# Side-chain substitutions in a minibinder for phosphoglycerate mutase

The target was 2,3-bisphosphoglycerate-dependent phosphoglycerate mutase from Pseudomonadota.

Target sequence: MNVSAPRSQVQLLLIRHGESEWNLAQRFTGWADVGLTPRGVRQMQEAGRAIRRSGLVVDRVFSSMLVRCIRSVDCLLLAAGSPSAPRTADWRLNERHYGALTGSSKAEAIARYGADQVQAWRRSYRAVPPPWTQDDVDRVATDPSMEPPCAGLEPLPLAESLAQTVLRVTALWQELIEPSLASAQTVAVVGHGNSLRALVMQLEELSEQAVSCLEIANGEMRAYESGAGRTLHLQCIWQPSALAPISKIL

Starting binder sequence: MLTPQEILRRILSKIQKLFFEGLANDPEAIKKLIEEVEPLIPYLSPKVQEKIREFMEKMRSRPVSFEEFMEFKREAYKLLIEERKEEERRRQ

Here is the predicted structure of the unmutated complex.
Amino acid sequence: MNVSAPRSQVQLLLIRHGESEWNLAQRFTGWADVGLTPRGVRQMQEAGRAIRRSGLVVDRVFSSMLVRCIRSVDCLLLAAGSPSAPRTADWRLNERHYGALTGSSKAEAIARYGADQVQAWRRSYRAVPPPWTQDDVDRVATDPSMEPPCAGLEPLPLAESLAQTVLRVTALWQELIEPSLASAQTVAVVGHGNSLRALVMQLEELSEQAVSCLEIANGEMRAYESGAGRTLHLQCIWQPSALAPISKIL
Amino acid sequence: MLTPQEILRRILSKIQKLFFEGLANDPEAIKKLIEEVEPLIPYLSPKVQEKIREFMEKMRSRPVSFEEFMEFKREAYKLLIEERKEEERRRQ
Repeated sequence: MNVSAPRSQVQLLLIRHGESEWNLAQRFTGWADVGLTPRGVRQMQEAGRAIRRSGLVVDRVFSSMLVRCIRSVDCLLLAAGSPSAPRTADWRLNERHYGALTGSSKAEAIARYGADQVQAWRRSYRAVPPPWTQDDVDRVATDPSMEPPCAGLEPLPLAESLAQTVLRVTALWQELIEPSLASAQTVAVVGHGNSLRALVMQLEELSEQAVSCLEIANGEMRAYESGAGRTLHLQCIWQPSALAPISKIL
Repeated sequence: MLTPQEILRRILSKIQKLFFEGLANDPEAIKKLIEEVEPLIPYLSPKVQEKIREFMEKMRSRPVSFEEFMEFKREAYKLLIEERKEEERRRQ
């Protein structure tokens, strides 16, 4: 539902990257570094124009280190009129690491592991998918579309639950994003389905059950403004008109 | 102690971050990157060291595209993985 555009009091925008090739294909993407579809580009351009029309000035951006987020930032900022806004890329905003599920479609995973097990991995806060093996790590390291970008992280995470994703995103929030709100007009965070759930969970005080079922569409913007006591509260949810029904978070 | 693959990953991630932050053509950012990377290079094999130094020299001398970086990244990992597997075979 595209309720309304953000208004000029907004301090924080949470934005899910545009449609990727593997969103379209309904494949677990995780840390696979796939790019945007033409629709994904249009979704981000549309979001940028909505920001521009609202009168907001985005003057600080945080993103994951995955190309679909980086390209989304490029499209968004150009259309918003802020192409030179300072950017910070941080692996702690990367999507949930789906381990051995990475690259499988939902149907392929069900055929291999069974529907109940796949549902548990998709909708349980704490379930961890099967981890990458060393062969998996070697294979993806030589494939530019699969390389896991994780600056400074040792050892490499090989799979994650939603809970583990929340922990690293919360650390980034506390360390860098929340402090930046004091010195910026509007901060944008361009992330992924599961990594943005981590921030929404905190900002909207969602339970583990609620966050595990939360849907955030490709190109969706959640706009937050200051309330009493300097807390942030949701002002609006905006969605692009080029939304596809197959953009659900896996 | 970090493995050679972990060291290479750290080096490559630092370079990739420069591209993502729009700093890959900024001479001061490149200088700082090289200062951060140089202490890590000796922990890698001579062939991998040569690949990294060649790429860093390109960055100093001319604009380098993200596609060139991704090809370099793939080649460096492939070389490191081949060397590890060759060593494993020699021990069998």

All structures and binding effects described here were computed rather than measured.

1. The first candidate made the binder substitutions K17→R + F20→Y + K73→R. In helix 1, K17 had hydrogen-bonded to the backbone of target A89 and F20 had rested against target M65 and I70, while K73 in helix 4 had formed a salt bridge with target E147. The calculation disfavored the candidate. Y20 kept the phenylalanine's partners, but both arginines only grazed the target, and the hydrogen bond and salt bridge were gone. Arginine preserves charge but differs in reach and shape, which may explain those losses, though no single substitution could be blamed.

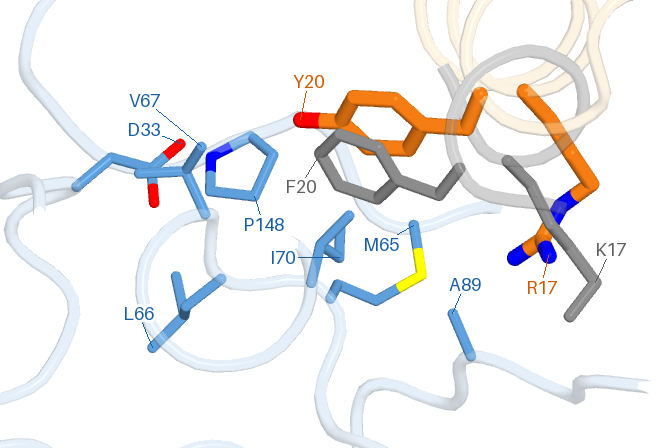
F20→Y and K17→R near target M65, I70 and A89, with old side chains in gray, new ones in orange and target residues in blue. Only one of the repeated predictions is pictured each time, with dashes for its possible hydrogen bonds; the discussion ignores those that don't recur across predictions.

2. The starting design remained the baseline for F20→R + F66→W + K73→L. Binder F20 had covered target M65 and I70, F66 had no stable partner, and K73 had paired with target E147. This combination was predicted to diminish binding severely, and it yielded no reliable bound structure. Putting a charge against a hydrophobic patch while removing one beside a glutamate could have been costly, as could the bulkier tryptophan.

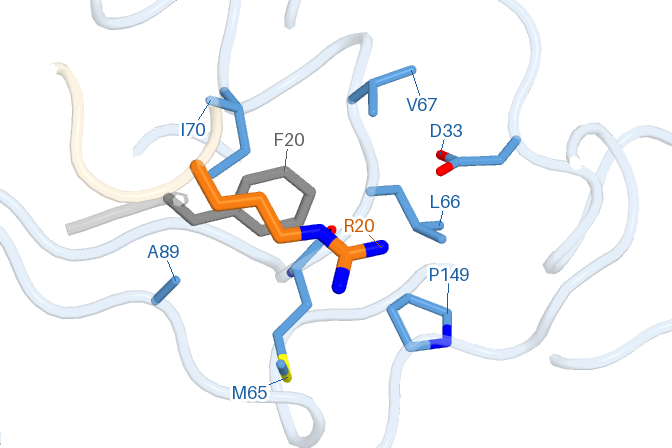
F20→R beside target M65, L66, V67 and I70.

3. S13→A + R84→L replaced two polar binder residues. S13, in helix 1, had touched target A151 and hydrogen-bonded to its backbone; R84, in helix 4, had lain against target Q134 and formed a salt bridge with D138. The pair was expected to hurt badly. The binder could no longer be placed with confidence. Neither new side chain can hydrogen-bond, so lost polar anchoring was a plausible cause, although the share of each was unknown.

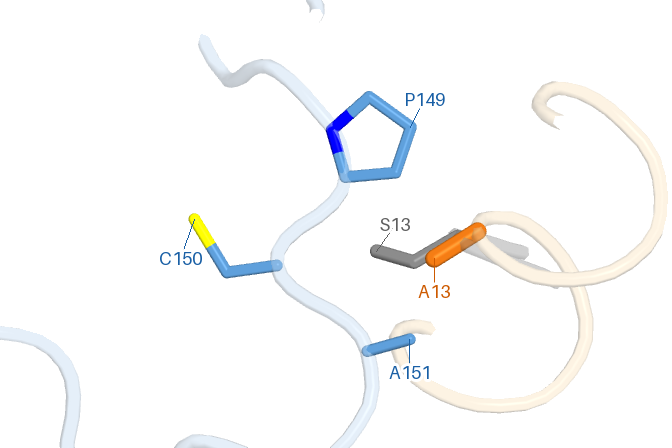
S13→A next to target P149, C150 and A151.

4. In R10→Y + K17→I, the binder's helix 1 exchanged the arginine paired with target E154 and the lysine bonded to the backbone of target A89. The predicted effect was neutral, and the baseline stayed. Y10 settled against target G152 and L153, binder L2 also reached L153, and I17 met target M65. New packing may have made up for the missing polar interactions.

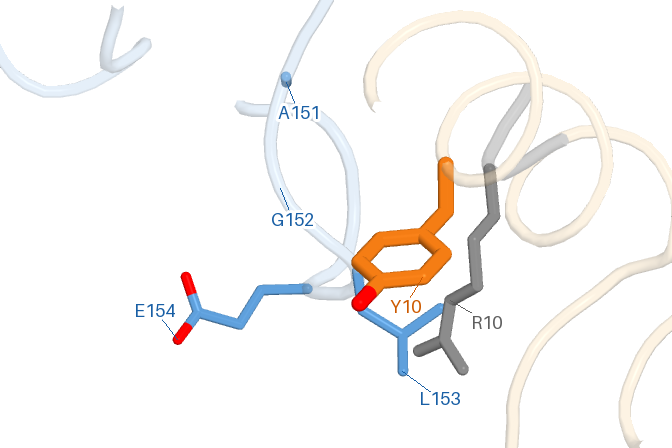
R10→Y alongside target A151, G152, L153 and E154.

5. K17→Y changed only the binder lysine that bonded to the backbone of A89, on a target strand. The calculation strongly disfavored it and gave no trustworthy arrangement of the complex. Losing the hydrogen bond seemed an incomplete explanation, because the isoleucine in candidate 4 had been tolerated without it, albeit alongside another substitution. A large, rigid ring may simply have fitted poorly here.

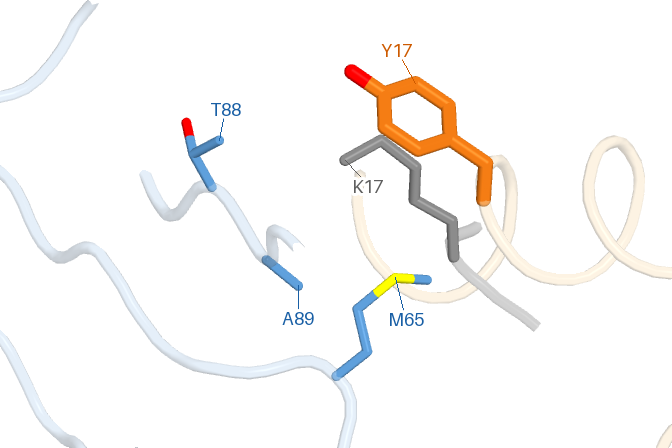
K17→Y near target M65, T88 and A89.

6. With S13→L, a larger hydrophobic residue replaced the binder serine that hydrogen-bonded to the backbone of target A151. It was predicted to be harmful. L13 touched target M65, C150 and A151, and elsewhere binder E6 met target E154 and binder K73 bonded to the backbone of target P148. These gains apparently did not make up for the hydroxyl, suggesting that the exposed backbone of this target loop suited a small hydrogen-bonding partner.

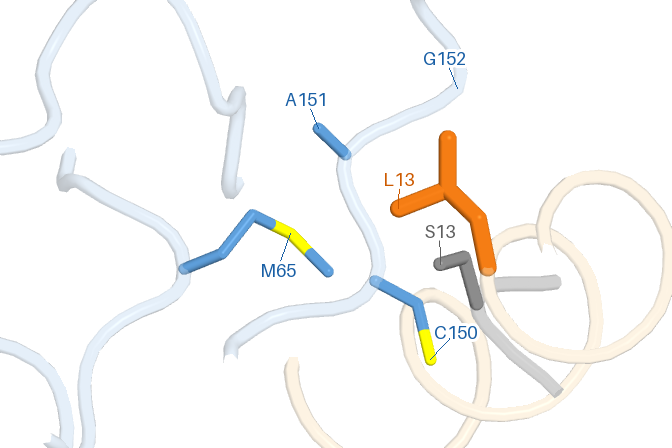
S13→L among target M65, C150, A151 and G152.

7. Near the start of the binder's helix 1, Q5→Y replaced a glutamine that had hydrogen-bonded to target Q134. This substitution was expected to hurt. The tyrosine leaned on target V137 instead. Farther away, binder Q16 bonded to the backbone of target M65 and F20 reached target A89, while binder K73 lost its salt bridge to target E147. The ring may have nudged the whole binder, but the mixed gains and losses offered no clear cause.

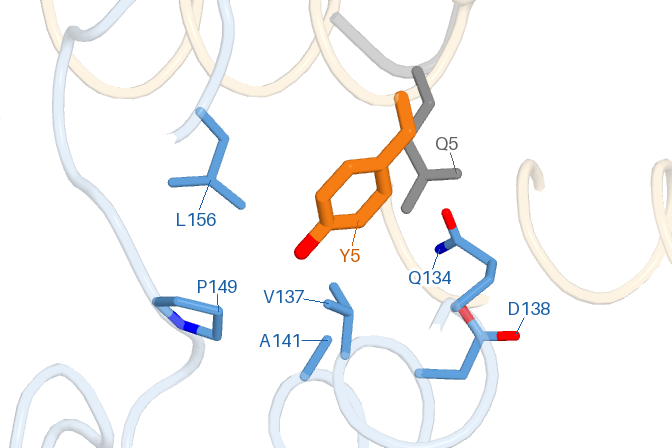
Q5→Y near target Q134, V137 and D138.

8. Both substitutions in F66→I + K73→D lay in the binder's helix 4, where F66 had no lasting target contact and K73 had paired with target E147. Binding was predicted to diminish sharply, and no dependable binding geometry emerged. The charge reversal would have put an aspartate near a glutamate, making repulsion a reasonable suspect. A contribution from the isoleucine could not be excluded.

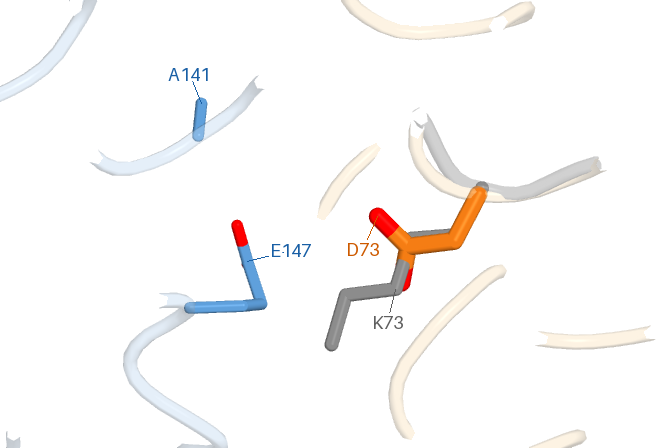
K73→D near target A141 and E147, with the variant laid onto the baseline's pose.

9. F20→T put a small, branched, polar residue in place of the binder ring that lay against target M65 and I70. The calculation disfavored this by a wide margin, leaving the binder without a credible position on the target. Threonine may have covered the hydrophobic patch poorly while still holding a hydroxyl and a branched side chain against it.

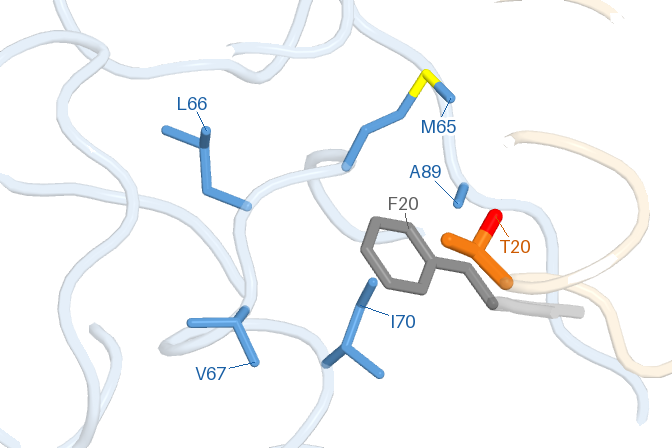
F20→T facing target M65, V67, I70 and A89.

10. K85→R altered a residue in the binder's helix 4 that only brushed target D138. It was predicted to be harmless but no improvement, and it was not kept. The arginine made equally slight contact with D138, while binder S13 picked up a hydrogen bond to the backbone of target C150. Exchanging similar charges at the rim of the interface probably changed little that mattered.

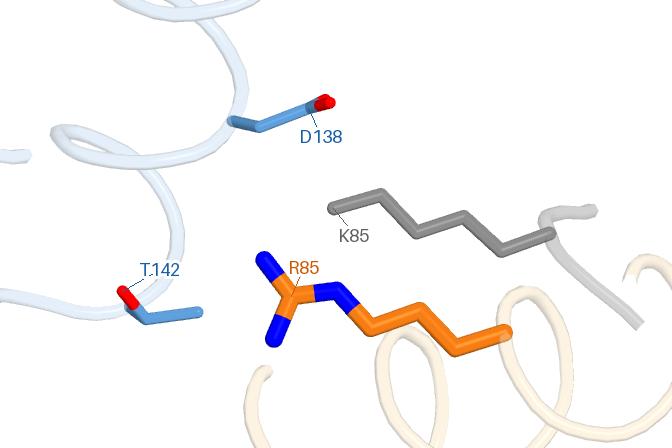
K85→R near target D138 and T142.

11. R9→E reversed the charge of a residue in the binder's helix 1 that had lain along target C150 and L156. The calculation neither favored nor disfavored it, so the baseline was again unchanged. E9 touched target A151, and binder F20 reached target A89. Binder K73 traded its salt bridge with target E147 for a hydrogen bond to the backbone of P148, and binder R74 took over the pairing with E147. That handover may have cushioned the change, and the charge of R9 appeared dispensable in this pose.

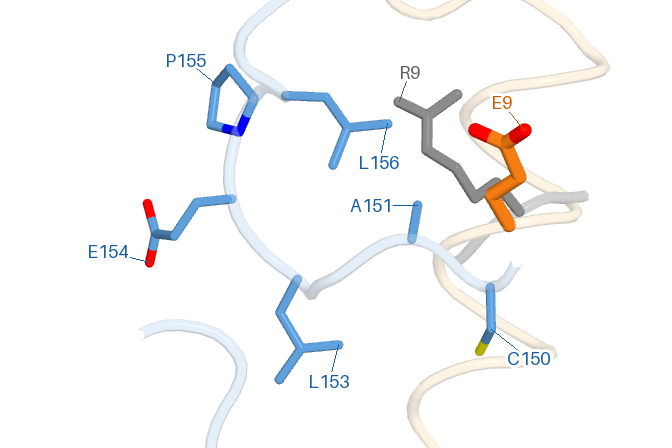
R9→E beside target C150, A151, E154 and L156.

12. The next candidate combined F20→L + E21→F + K73→R. Binder F20 had touched target M65 and I70, E21 had met target T88 and hydrogen-bonded to the backbone of A89, and K73 had paired with target E147. Together the substitutions were predicted to be very harmful, and the binding mode became uncertain. Phenylalanine at 21 could not supply a side-chain hydrogen bond to the target strand, but that was only one possible cause among three simultaneous changes.

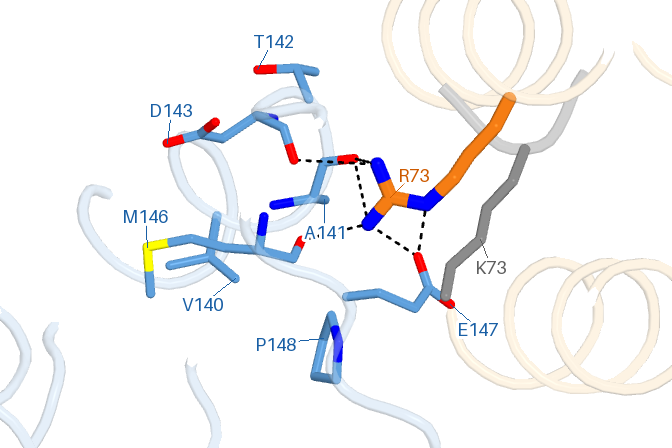
K73→R near target D143, E147 and P148.

13. F20→Y + E21→Q made conservative changes to neighboring binder residues, the first facing target M65 and I70 and the second facing T88 and A89. The calculation came out heavily against them, with no convincing bound structure. Y20 had kept its contacts in candidate 1, which cast some suspicion on the loss of the glutamate's charge. However, that candidate had also been disfavored, and neither substitution was tried alone.

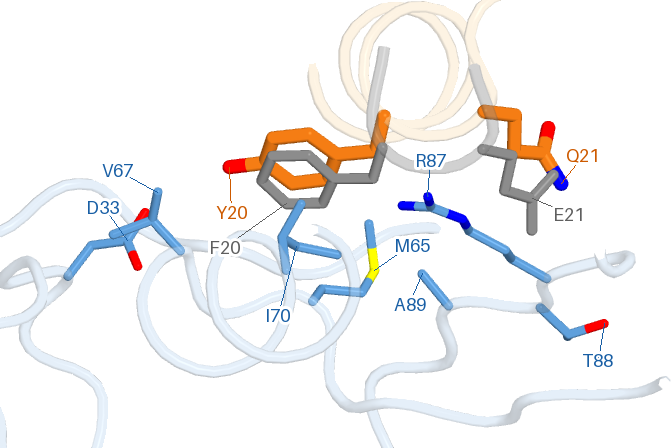
F20→Y and E21→Q near target M65, I70, R87, T88 and A89.

14. S13→T + V64→T + F66→L changed the binder serine bonded to the backbone of target A151, along with a loop valine and a helix 4 phenylalanine that both lacked stable target contacts. The calculation favored this candidate, and it became the baseline. T13 nestled against target P149, C150 and A151 and hydrogen-bonded to the backbone of C150. Binder T64 stayed clear of the target and L66 skimmed target R71, while F20 gained target A89 and K73 lost its salt bridge with target E147. Threonine keeps the hydroxyl that alanine and leucine lacked and adds a methyl group for packing. That made it an attractive explanation, though the credit belonged to the three substitutions together.

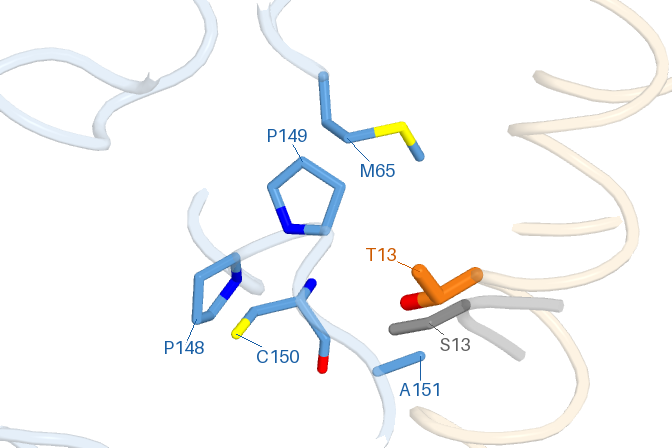
S13→T against target P149, C150 and A151.

15. On the new baseline, E67→D + M70→L changed two residues in the binder's helix 4. E67 had formed a salt bridge with target R71, and M70 had made only glancing contact with target V67. The pair was predicted to boost binding and was carried forward. Binder D67 kept the salt bridge, and L70 sat firmly against target V67. Binder R9 also paired with target E154, and binder Q16 bonded to the backbone of target M65. The shorter, less flexible side chains may have seated helix 4 more snugly against this target helix, although their effects were not separated.

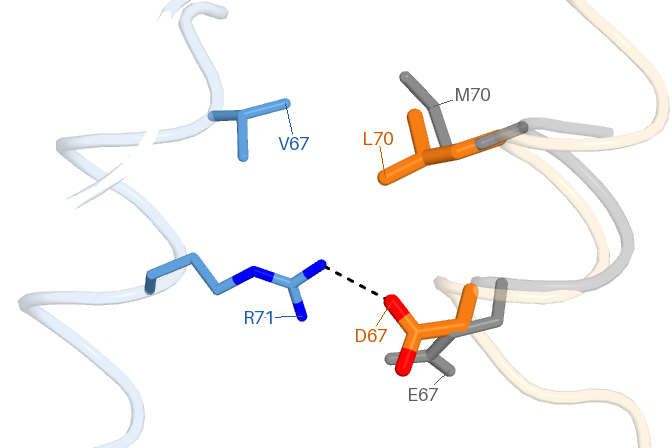
M70→L and E67→D opposite target V67 and R71.

16. F20→G removed the side chain from a binder residue that by then touched target M65, L66, V67, I70 and A89. It was expected to help greatly and became the baseline. Glycine made only faint contact with target I70, R87 and A89, but other binder residues found new partners: Q16 hydrogen-bonded to target D33, K73 formed a salt bridge with D33, and E21 pressed against A89. Binder R74 let go of target P144, and Y77 lost a hydrogen bond to target E147. The ring may have been a wedge as well as a contact, and its removal may have let the binder settle into a different fit. Threonine, leucine, arginine and tyrosine would all have left a side chain in that space. They were also tried on the starting design, so glycine's advantage may have depended on the substitutions adopted since.

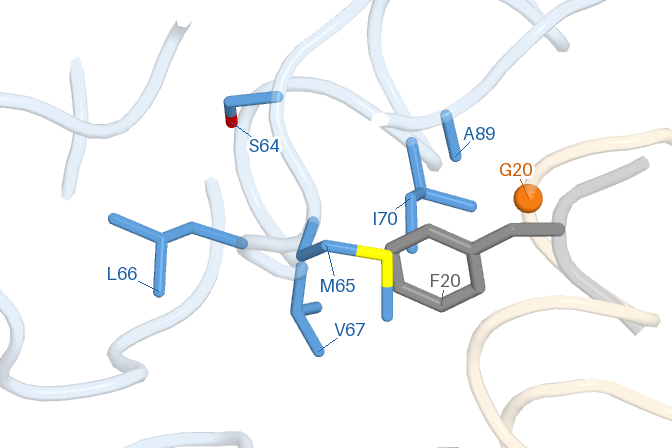
F20→G opposite target M65, L66, V67, I70 and A89.

The best design overall was candidate 16, carrying S13→T + F20→G + V64→T + F66→L + E67→D + M70→L. It was predicted to bind far better than the starting design, with a confidently modelled interface.

Final binder sequence: MLTPQEILRRILTKIQKLFGEGLANDPEAIKKLIEEVEPLIPYLSPKVQEKIREFMEKMRSRPTSLDEFLEFKREAYKLLIEERKEEERRRQ

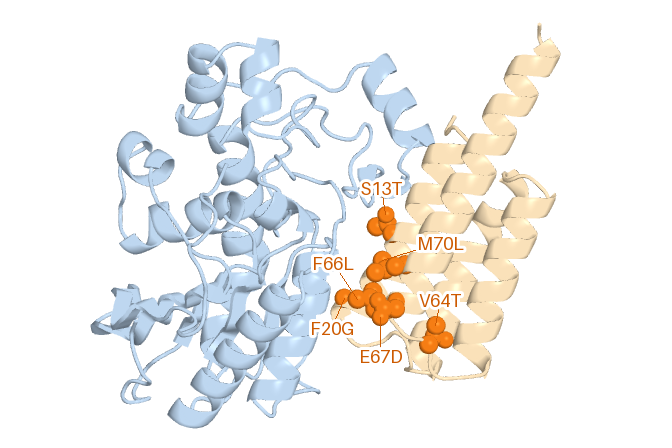
The whole final complex, with the target in pale blue, the binder in pale orange and the side chains that differ from the start as orange spheres.

The predictions favored a binder whose helix 1 met the target's exposed backbone with polar side chains. That meant a small hydroxyl-bearing residue at 13 for target C150, glutamine at 16 for target D33 and the M65 backbone, and lysine at 17 with glutamate at 21 for the backbone of target A89. In the best design, binder Q5 and R9 also engaged target E147. Position 20 did best with no side chain, at least alongside the other retained substitutions.

On helix 4, the favored design matched charges and small hydrophobic patches: aspartate at 67 and leucine at 66 for target R71, leucine at 70 for target V67, and lysine at 73 for target D33. Binder Y77 and I81 covered target P144 and A141.

The calculations argued against tyrosine at binder positions 5 or 17, leucine at 13 and threonine at 20, each tested alone. Replacing E21, K73 or R84 also looked risky, although that evidence came only from combinations. Above all, the predictions favored a good fit of both helices over the most contact at any one residue.